Interviewer: The target is a plastocyanin-like domain-containing protein from Betaproteobacteria: MGQMRFLINGRTFRMDEIAFDVKRGAVEIWSISNPTLGMPHPMHIHGFSFQVLERIGSPPQVAATARFGQGRTVSDLGWKDTVLVWPGETVRVAIDFAHDYPGDQTYVFHCHNLEHEDGGMMINFRVQT

The starting minibinder is: ERVIVLQMLPETRARLEPDGTLRDLDGRVILHFPPDAEAADVIDAAGTFRWTVRRDPDDPRVLNAVARHRATGGEMLVRFTLV

Computed backbone of the complex, before any changes:
């Protein structure tokens, strides 16, 4: 079995590292890309929900089921906290960073595959007041 | 718009000989990486892939590589750990 490294934006997870800051109350668009051959990644955000806006570069078996505009499948509809990103695919999501907690809060974004999460496909991000 | 790039990189252990020959642990030649280069574009020993290979800026034992299949244009990322 080969050794694998799991990275988000070129970095493996570090407990004491904040990958980036997000302004509390902002709506952000995230473009989540899986540009390598291999496995799909079910990406999960803690603390917030998002809507899938678009899938670009989906594999043929996904594209064949995309009946809801902008490359979206039925499973993409509604408010979600997890989205599957296929090899070669970019998924654009709109995330509403509203919450009622005062002060800065730290949340995680990670692949929900336990082996990939344990292997470091995870980041901390901070929501700032 | 925030860009998030997910990578799953195979880690391949290899030996880089003084003449630039890069071998796997079974002794098979993978490619030639000139010993005085920081980066190179090379065709692998099998002739199948065109490689862009760069020394890792932070770890002298690591080569970061992109292999592009010459017939199909398909790409893969490979991280060589030099032993």
């Amino acid at each position: 079995m080969g050794q694998m490294r799991f990275l988000i934006n070129g970095r493996t997870f570090r407990m004491d590292e904040i990958a980036f800051d997000v302004k509390r109350g902002a709506v952000e668009i995230w473009s989540i890309s899986n540009p390598t051959l291999g496995m799909p990644h079910p990406m999960h955000i803690h603390g917030f929900s998002f809507q899938v806006l678009e899938r670009i570069g989906s594999p043929p078996q996904v594209a064949a089921t995309a009946r809801f505009g902008q490359g979206r499948t039925v499973s993409d509809l509604g408010w979600k906290d997890t989205v599957l990103v296929w090899p070669g695919e970019t998924v654009r999501v709109a995330i509403d960073f509203a919450h009622d907690y005062p002060g800065d809060q730290t949340y995680v974004f990670h692949c929900h595959n336990l082996e990939h999460e344990d292997g470091g496909m995870m980041i901390n991000f901070r929501v700032q007041t | 718009e925030r860009v998030i790039v997910l990578q799953m990189l195979p880690e391949t252990r290899a030996r880089l000989e003084p003449d630039g020959t890069l071998r796997d642990l079974d002794g098979r030649v993978i490619l030639h990486f000139p010993p005085d280069a920081e980066a190179a574009d090379v065709i692998d020993a099998a002739g199948t892939f065109r490689w862009t290979v760069r020394r890792d800026p932070d770890d002298p034992r690591v080569l970061n590589a992109v292999a592009r299949h010459r017939a199909t244009g398909g790409e893969m990322l490979v991280r060589f750990t030099l032993v």

Where do they meet?

Designer: The binder's first strand pairs with target residues 3–9 and 29–33, laying side chains along a largely hydrophobic groove. Every structure and outcome here is computed, with verdicts drawn from a modelled interface rather than an experiment.

Interviewer: Each round is compared with the baseline, the best design so far. What do R2→I and E11→S do?

Designer: They are expected to hurt. Binder R2 forms a salt bridge with target E28, while E11, further along the strand, pairs with target Q3. The variant cannot be placed reliably, so its contacts are unknown.

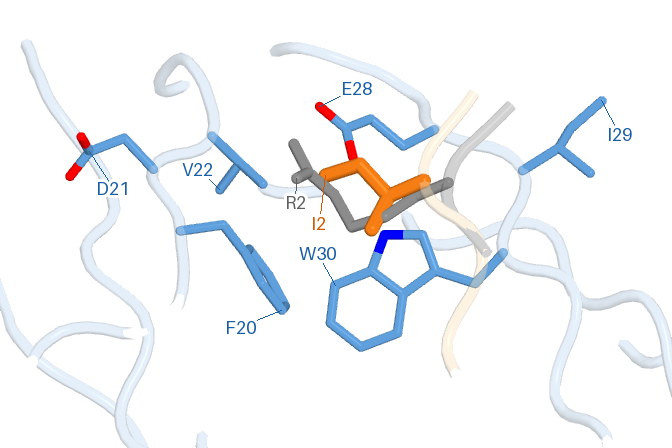
R2→I, old side chain gray and new orange, with target F20, E28 and W30 in blue. Here and below, any dashes link polar atoms that lie close in one sampled model; some don't hold up in repeat predictions, and the text doesn't count them.

Interviewer: And M8→F with R79→H?

Designer: Little change is expected. Binder F8 keeps methionine's contacts with target M4, F6 and M39. On the seventh strand, H79 removes a positive charge beside target R5, without evident net benefit.

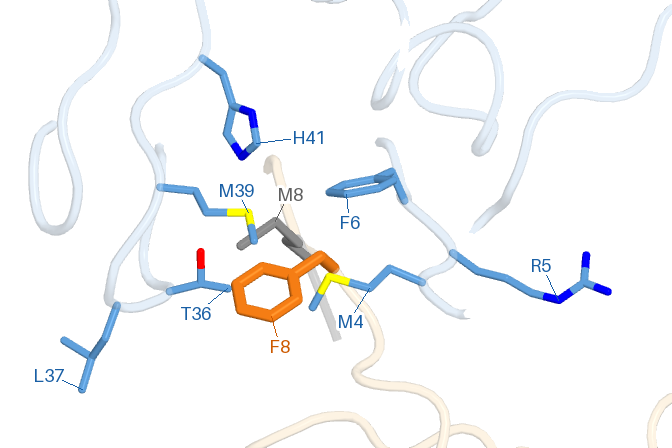
M8→F near target M4, F6 and M39.

Interviewer: V5→T and L9→F?

Designer: These look neutral. Both keep their backbone hydrogen bonds and still touch target P35 and L7, respectively.

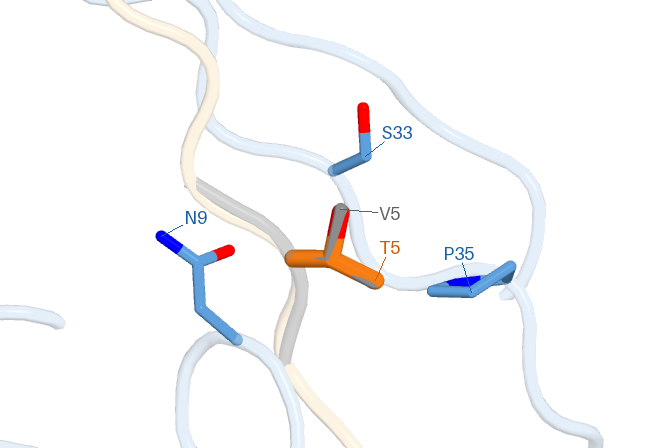
V5→T near target N9, S33 and P35.

Interviewer: What about E75→Q and M76→L, on the seventh strand?

Designer: They are expected to help, and join the baseline. Both positions previously had little target contact. Now binder Q75 touches target T36 and bonds backbone to backbone with target L37, which binder L76 also rests against. Engaging this loop plausibly adds a second grip.

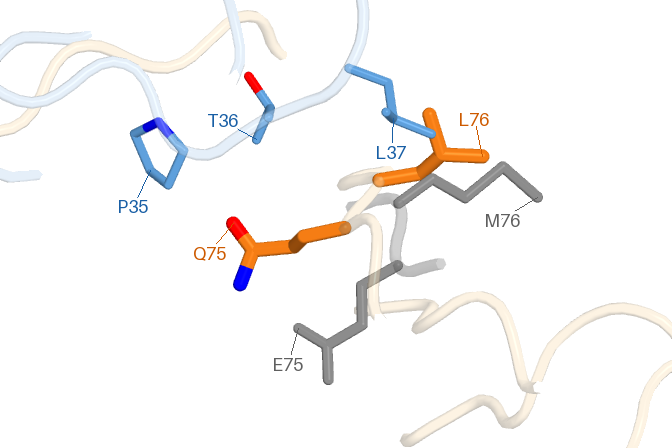
E75→Q and M76→L near target P35, T36 and L37.

Interviewer: I4→F with L6→V, in the groove?

Designer: This pair is expected to hurt. Binder F4 trades target I32 for I8, F109 and I123, while the shorter V6 loses target I32 and M121. Binder Q75 also releases the loop. Either substitution could be responsible.

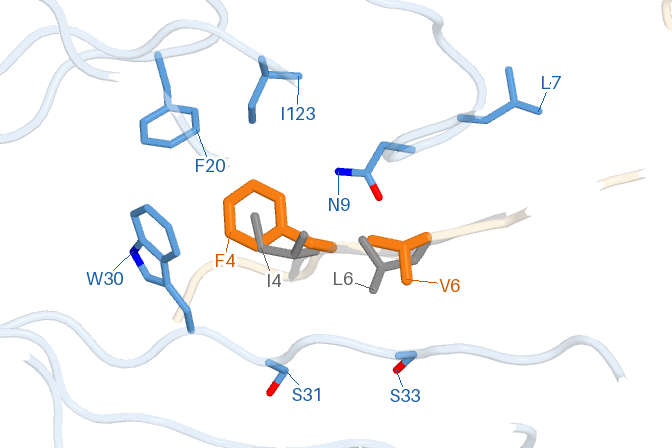
I4→F and L6→V near target F20, W30 and I123.

Interviewer: L6→M and Q7→K?

Designer: They are expected to hurt. Methionine exchanges target I8 for V85, and lysine exchanges target T36 for P35. The strand pairing survives, and the contacts offer no clear cause.

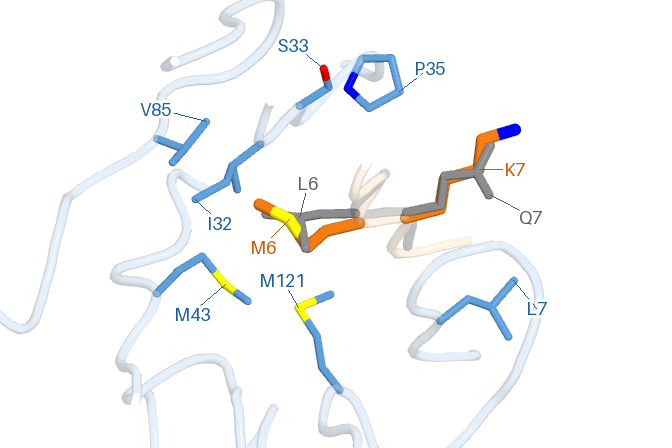
L6→M and Q7→K near target L7, P35 and V85.

Interviewer: How about E11→P with L77→R?

Designer: The prediction stays about level, although the binder shifts. Proline lacks glutamate's charge and backbone NH, losing the salt bridge to target R5 and the bond to target Q3. Binder R77 leaves target T36, and neighbouring loop contacts go too. Proline's new packing against target G2, Q3 and M4 may compensate.

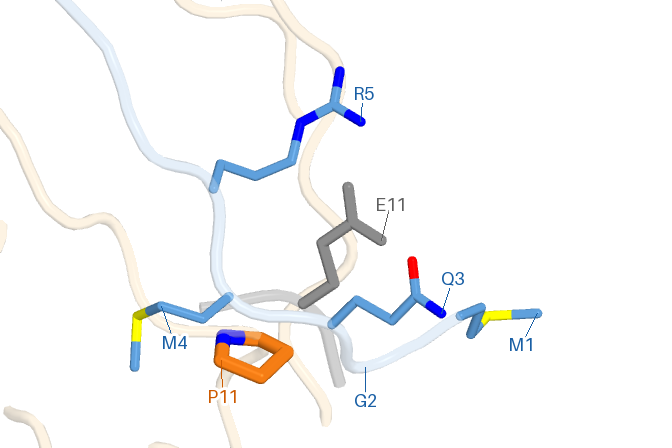
E11→P near target G2, Q3, M4 and R5.

Interviewer: What does the round with I4→L, P10→V and Q75→R bring?

Designer: It is expected to help, and all three enter the baseline. Binder L4 adds target I8 and F109 to its contacts, V10 adds target G2, and R75 moves its backbone bond from target L37 to P35. Fuller hydrophobic packing may contribute, but no substitution is isolated.

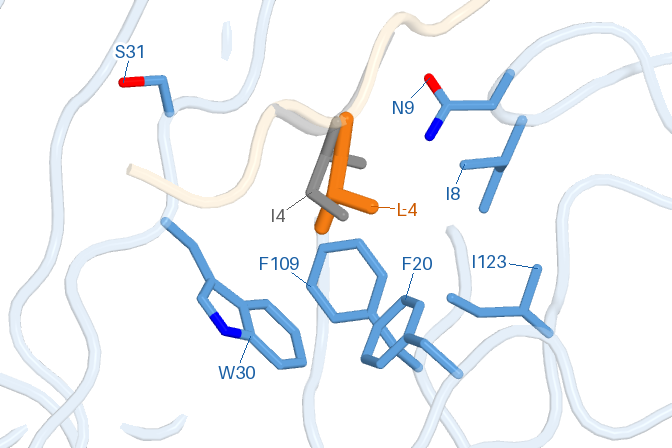
I4→L near target I8, F20, W30 and F109.

Interviewer: L9→M and L76→E?

Designer: Together they are expected to hurt. Binder M9 keeps target L7 and adds side-chain contact with target R5. Binder E76 still touches target L37, but placing a charge against that nonpolar side chain may be costly.

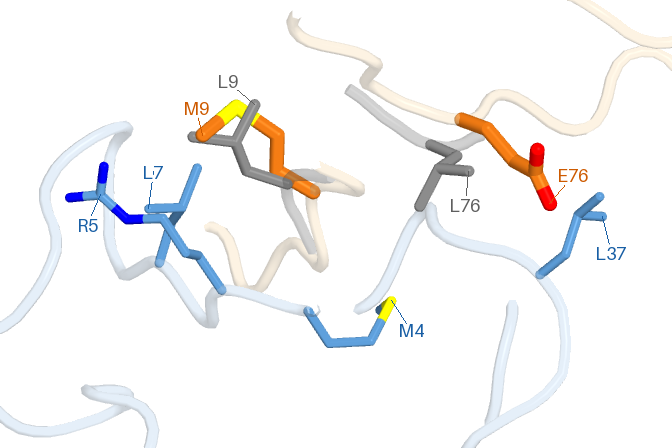
L9→M and L76→E near target R5, L7 and L37.

Interviewer: L6→M again, now with Q7→F?

Designer: No real difference is expected. Methionine again swaps target I8 for V85. Phenylalanine loses glutamine's hydrogen bond to target G10 but touches target P35. Both partner and baseline differ from the earlier methionine round, so lysine cannot simply be blamed there.

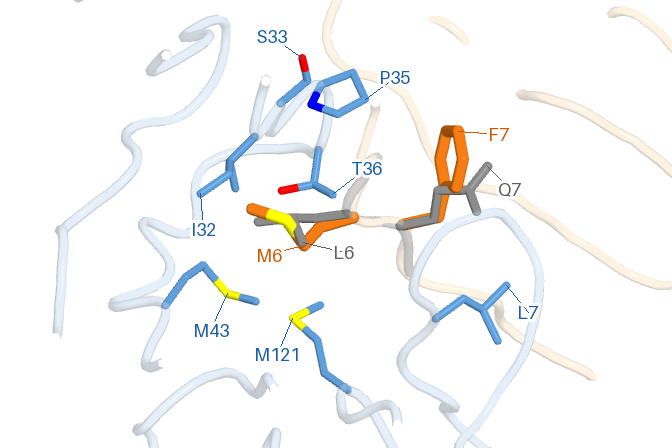
L6→M and Q7→F near target L7, P35 and M43.

Interviewer: V10→L with R75→Q?

Designer: These are expected to help, and both are carried forward. Binder L10 touches target G2 and M4 as valine does, perhaps covering them more fully. Binder Q75 gives up packing against target P35 but bonds to the backbones of both P35 and L37, while binder L76 gains target M4.

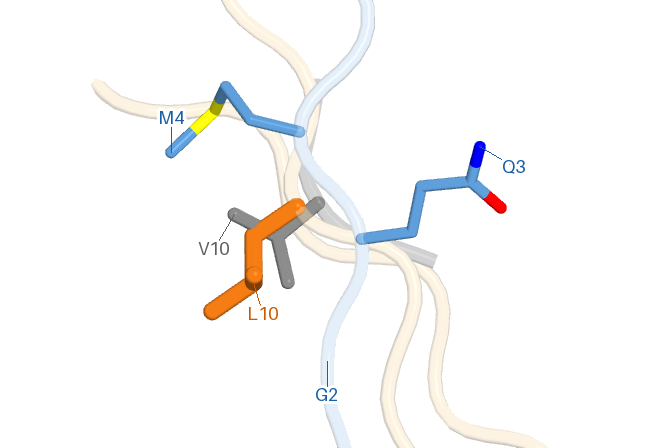
V10→L near target G2, Q3 and M4.

Interviewer: R2→L, H69→L and L77→V?

Designer: They are expected to hurt badly. No trustworthy arrangement emerges. In the baseline, binder H69, on the sixth strand, touches target L37, and L77 only grazes target L7. Binder R2 bonds to target E28 and the D21 backbone while lying against F20 and W30. Both rounds replacing it lose a reliable placement, suggesting an anchor, though neither changes it alone.

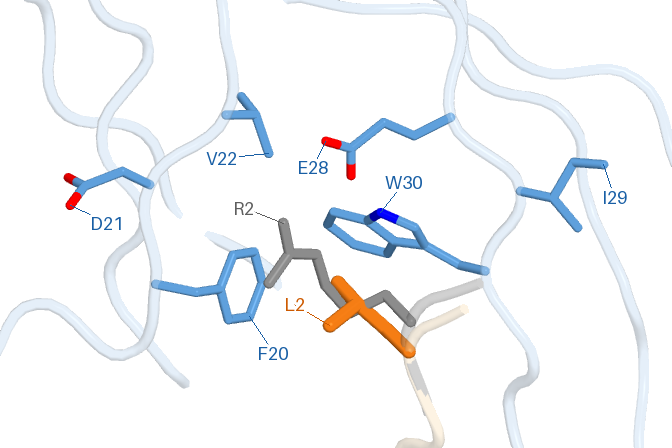
R2→L near target F20, D21, E28 and W30.

Interviewer: What of V5→I and T12→Y?

Designer: The pair is expected to hurt. Isoleucine keeps valine's contacts with target N9 and P35, and tyrosine settles against target M1 and G2, which threonine only brushes. The contacts don't explain the decline.

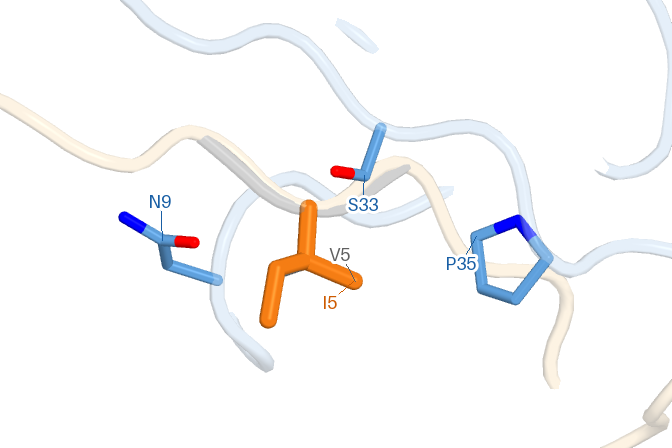
V5→I near target N9, S33 and P35.

Interviewer: L4→F with Q7→G?

Designer: This should roughly match the baseline. Binder F4 adds target I32 and I123. Glycine keeps the backbone pairing but loses side-chain contacts with target L7 and G10. Gains and losses may cancel, and the groove appears able to hold a ring.

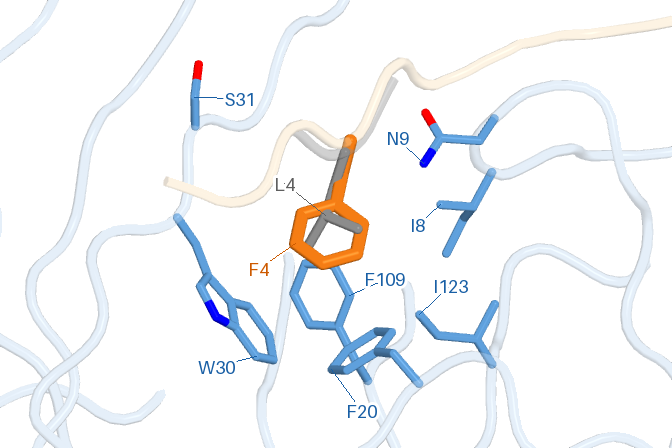
L4→F near target F20, W30, F109 and I123.

Interviewer: L6→F, Q7→Y and Q75→R?

Designer: These are expected to hurt. Binder F6 adds target V85, R75 adds packing against target P35, and Y7 lies against target N9 and G10 without glutamine's hydrogen bond. Crowding at position 6 is possible, but unproven.

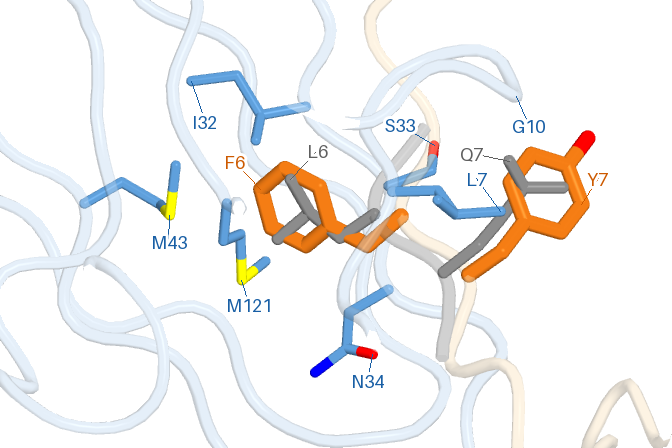
L6→F and Q7→Y near target G10, I32, M43 and M121.

Interviewer: M8→E and H69→D?

Designer: They are expected to make little difference. Binder E8 retains methionine's packing and adds hydrogen bonds to target T36 and H41, which may offset the cost of burying a charge. Binder D69 nearly loses target L37.

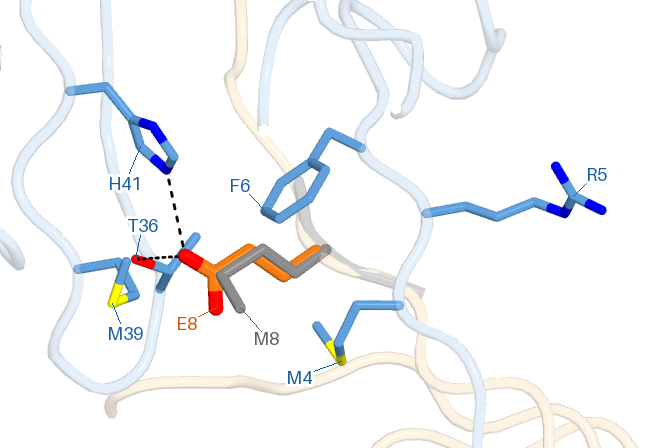
M8→E near target F6, T36, M39 and H41.

Interviewer: L9→S with E11→K?

Designer: This round is expected to hurt. Serine loses leucine's packing against target L7, and lysine replaces the salt bridge to target R5 with a like charge. The backbone bonds remain, so the side chains are the likely cause.

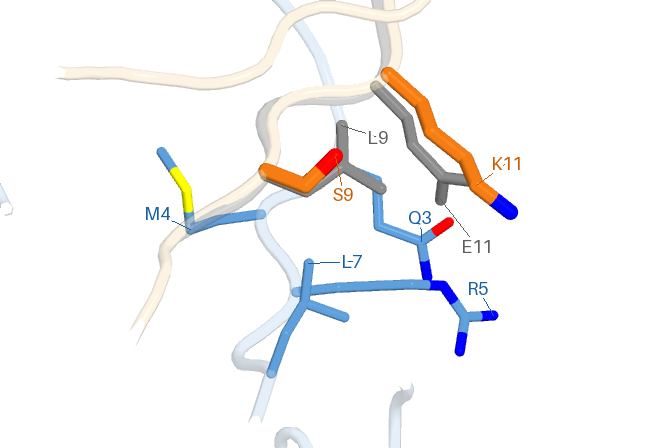
L9→S and E11→K near target Q3, R5 and L7.

Interviewer: Which design comes out best?

Designer: The one carrying I4→L, P10→L, E75→Q and M76→L, predicted to be far better than the start, with a confidently modelled interface: ERVLVLQMLLETRARLEPDGTLRDLDGRVILHFPPDAEAADVIDAAGTFRWTVRRDPDDPRVLNAVARHRATGGQLLVRFTLV

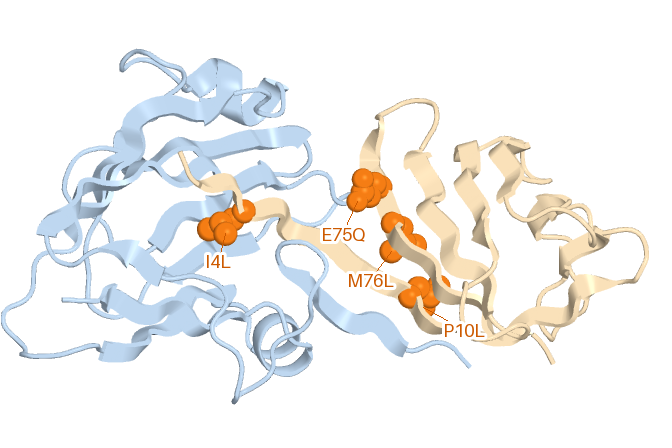
The final complex, target pale blue and binder pale orange, with side chains that differ from the start as orange spheres.

Interviewer: What does this target want from a binder?

Designer: The predictions favor a strand paired with the target backbone on both sides, with R2 reaching target E28 and leucines at 4 and 6 filling the groove. They also favor L9 against target L7, L10 against target M4, Q75 along the target's P35–L37 loop and a nonpolar residue at 76. Binder positions 7 and 8 accept quite different side chains in some combinations.

They argue against replacing R2, putting valine or phenylalanine at 6, adding an acid at 76, or combining serine at 9 with lysine near target R5. Because the substitutions come in groups, each of these preferences remains an inference.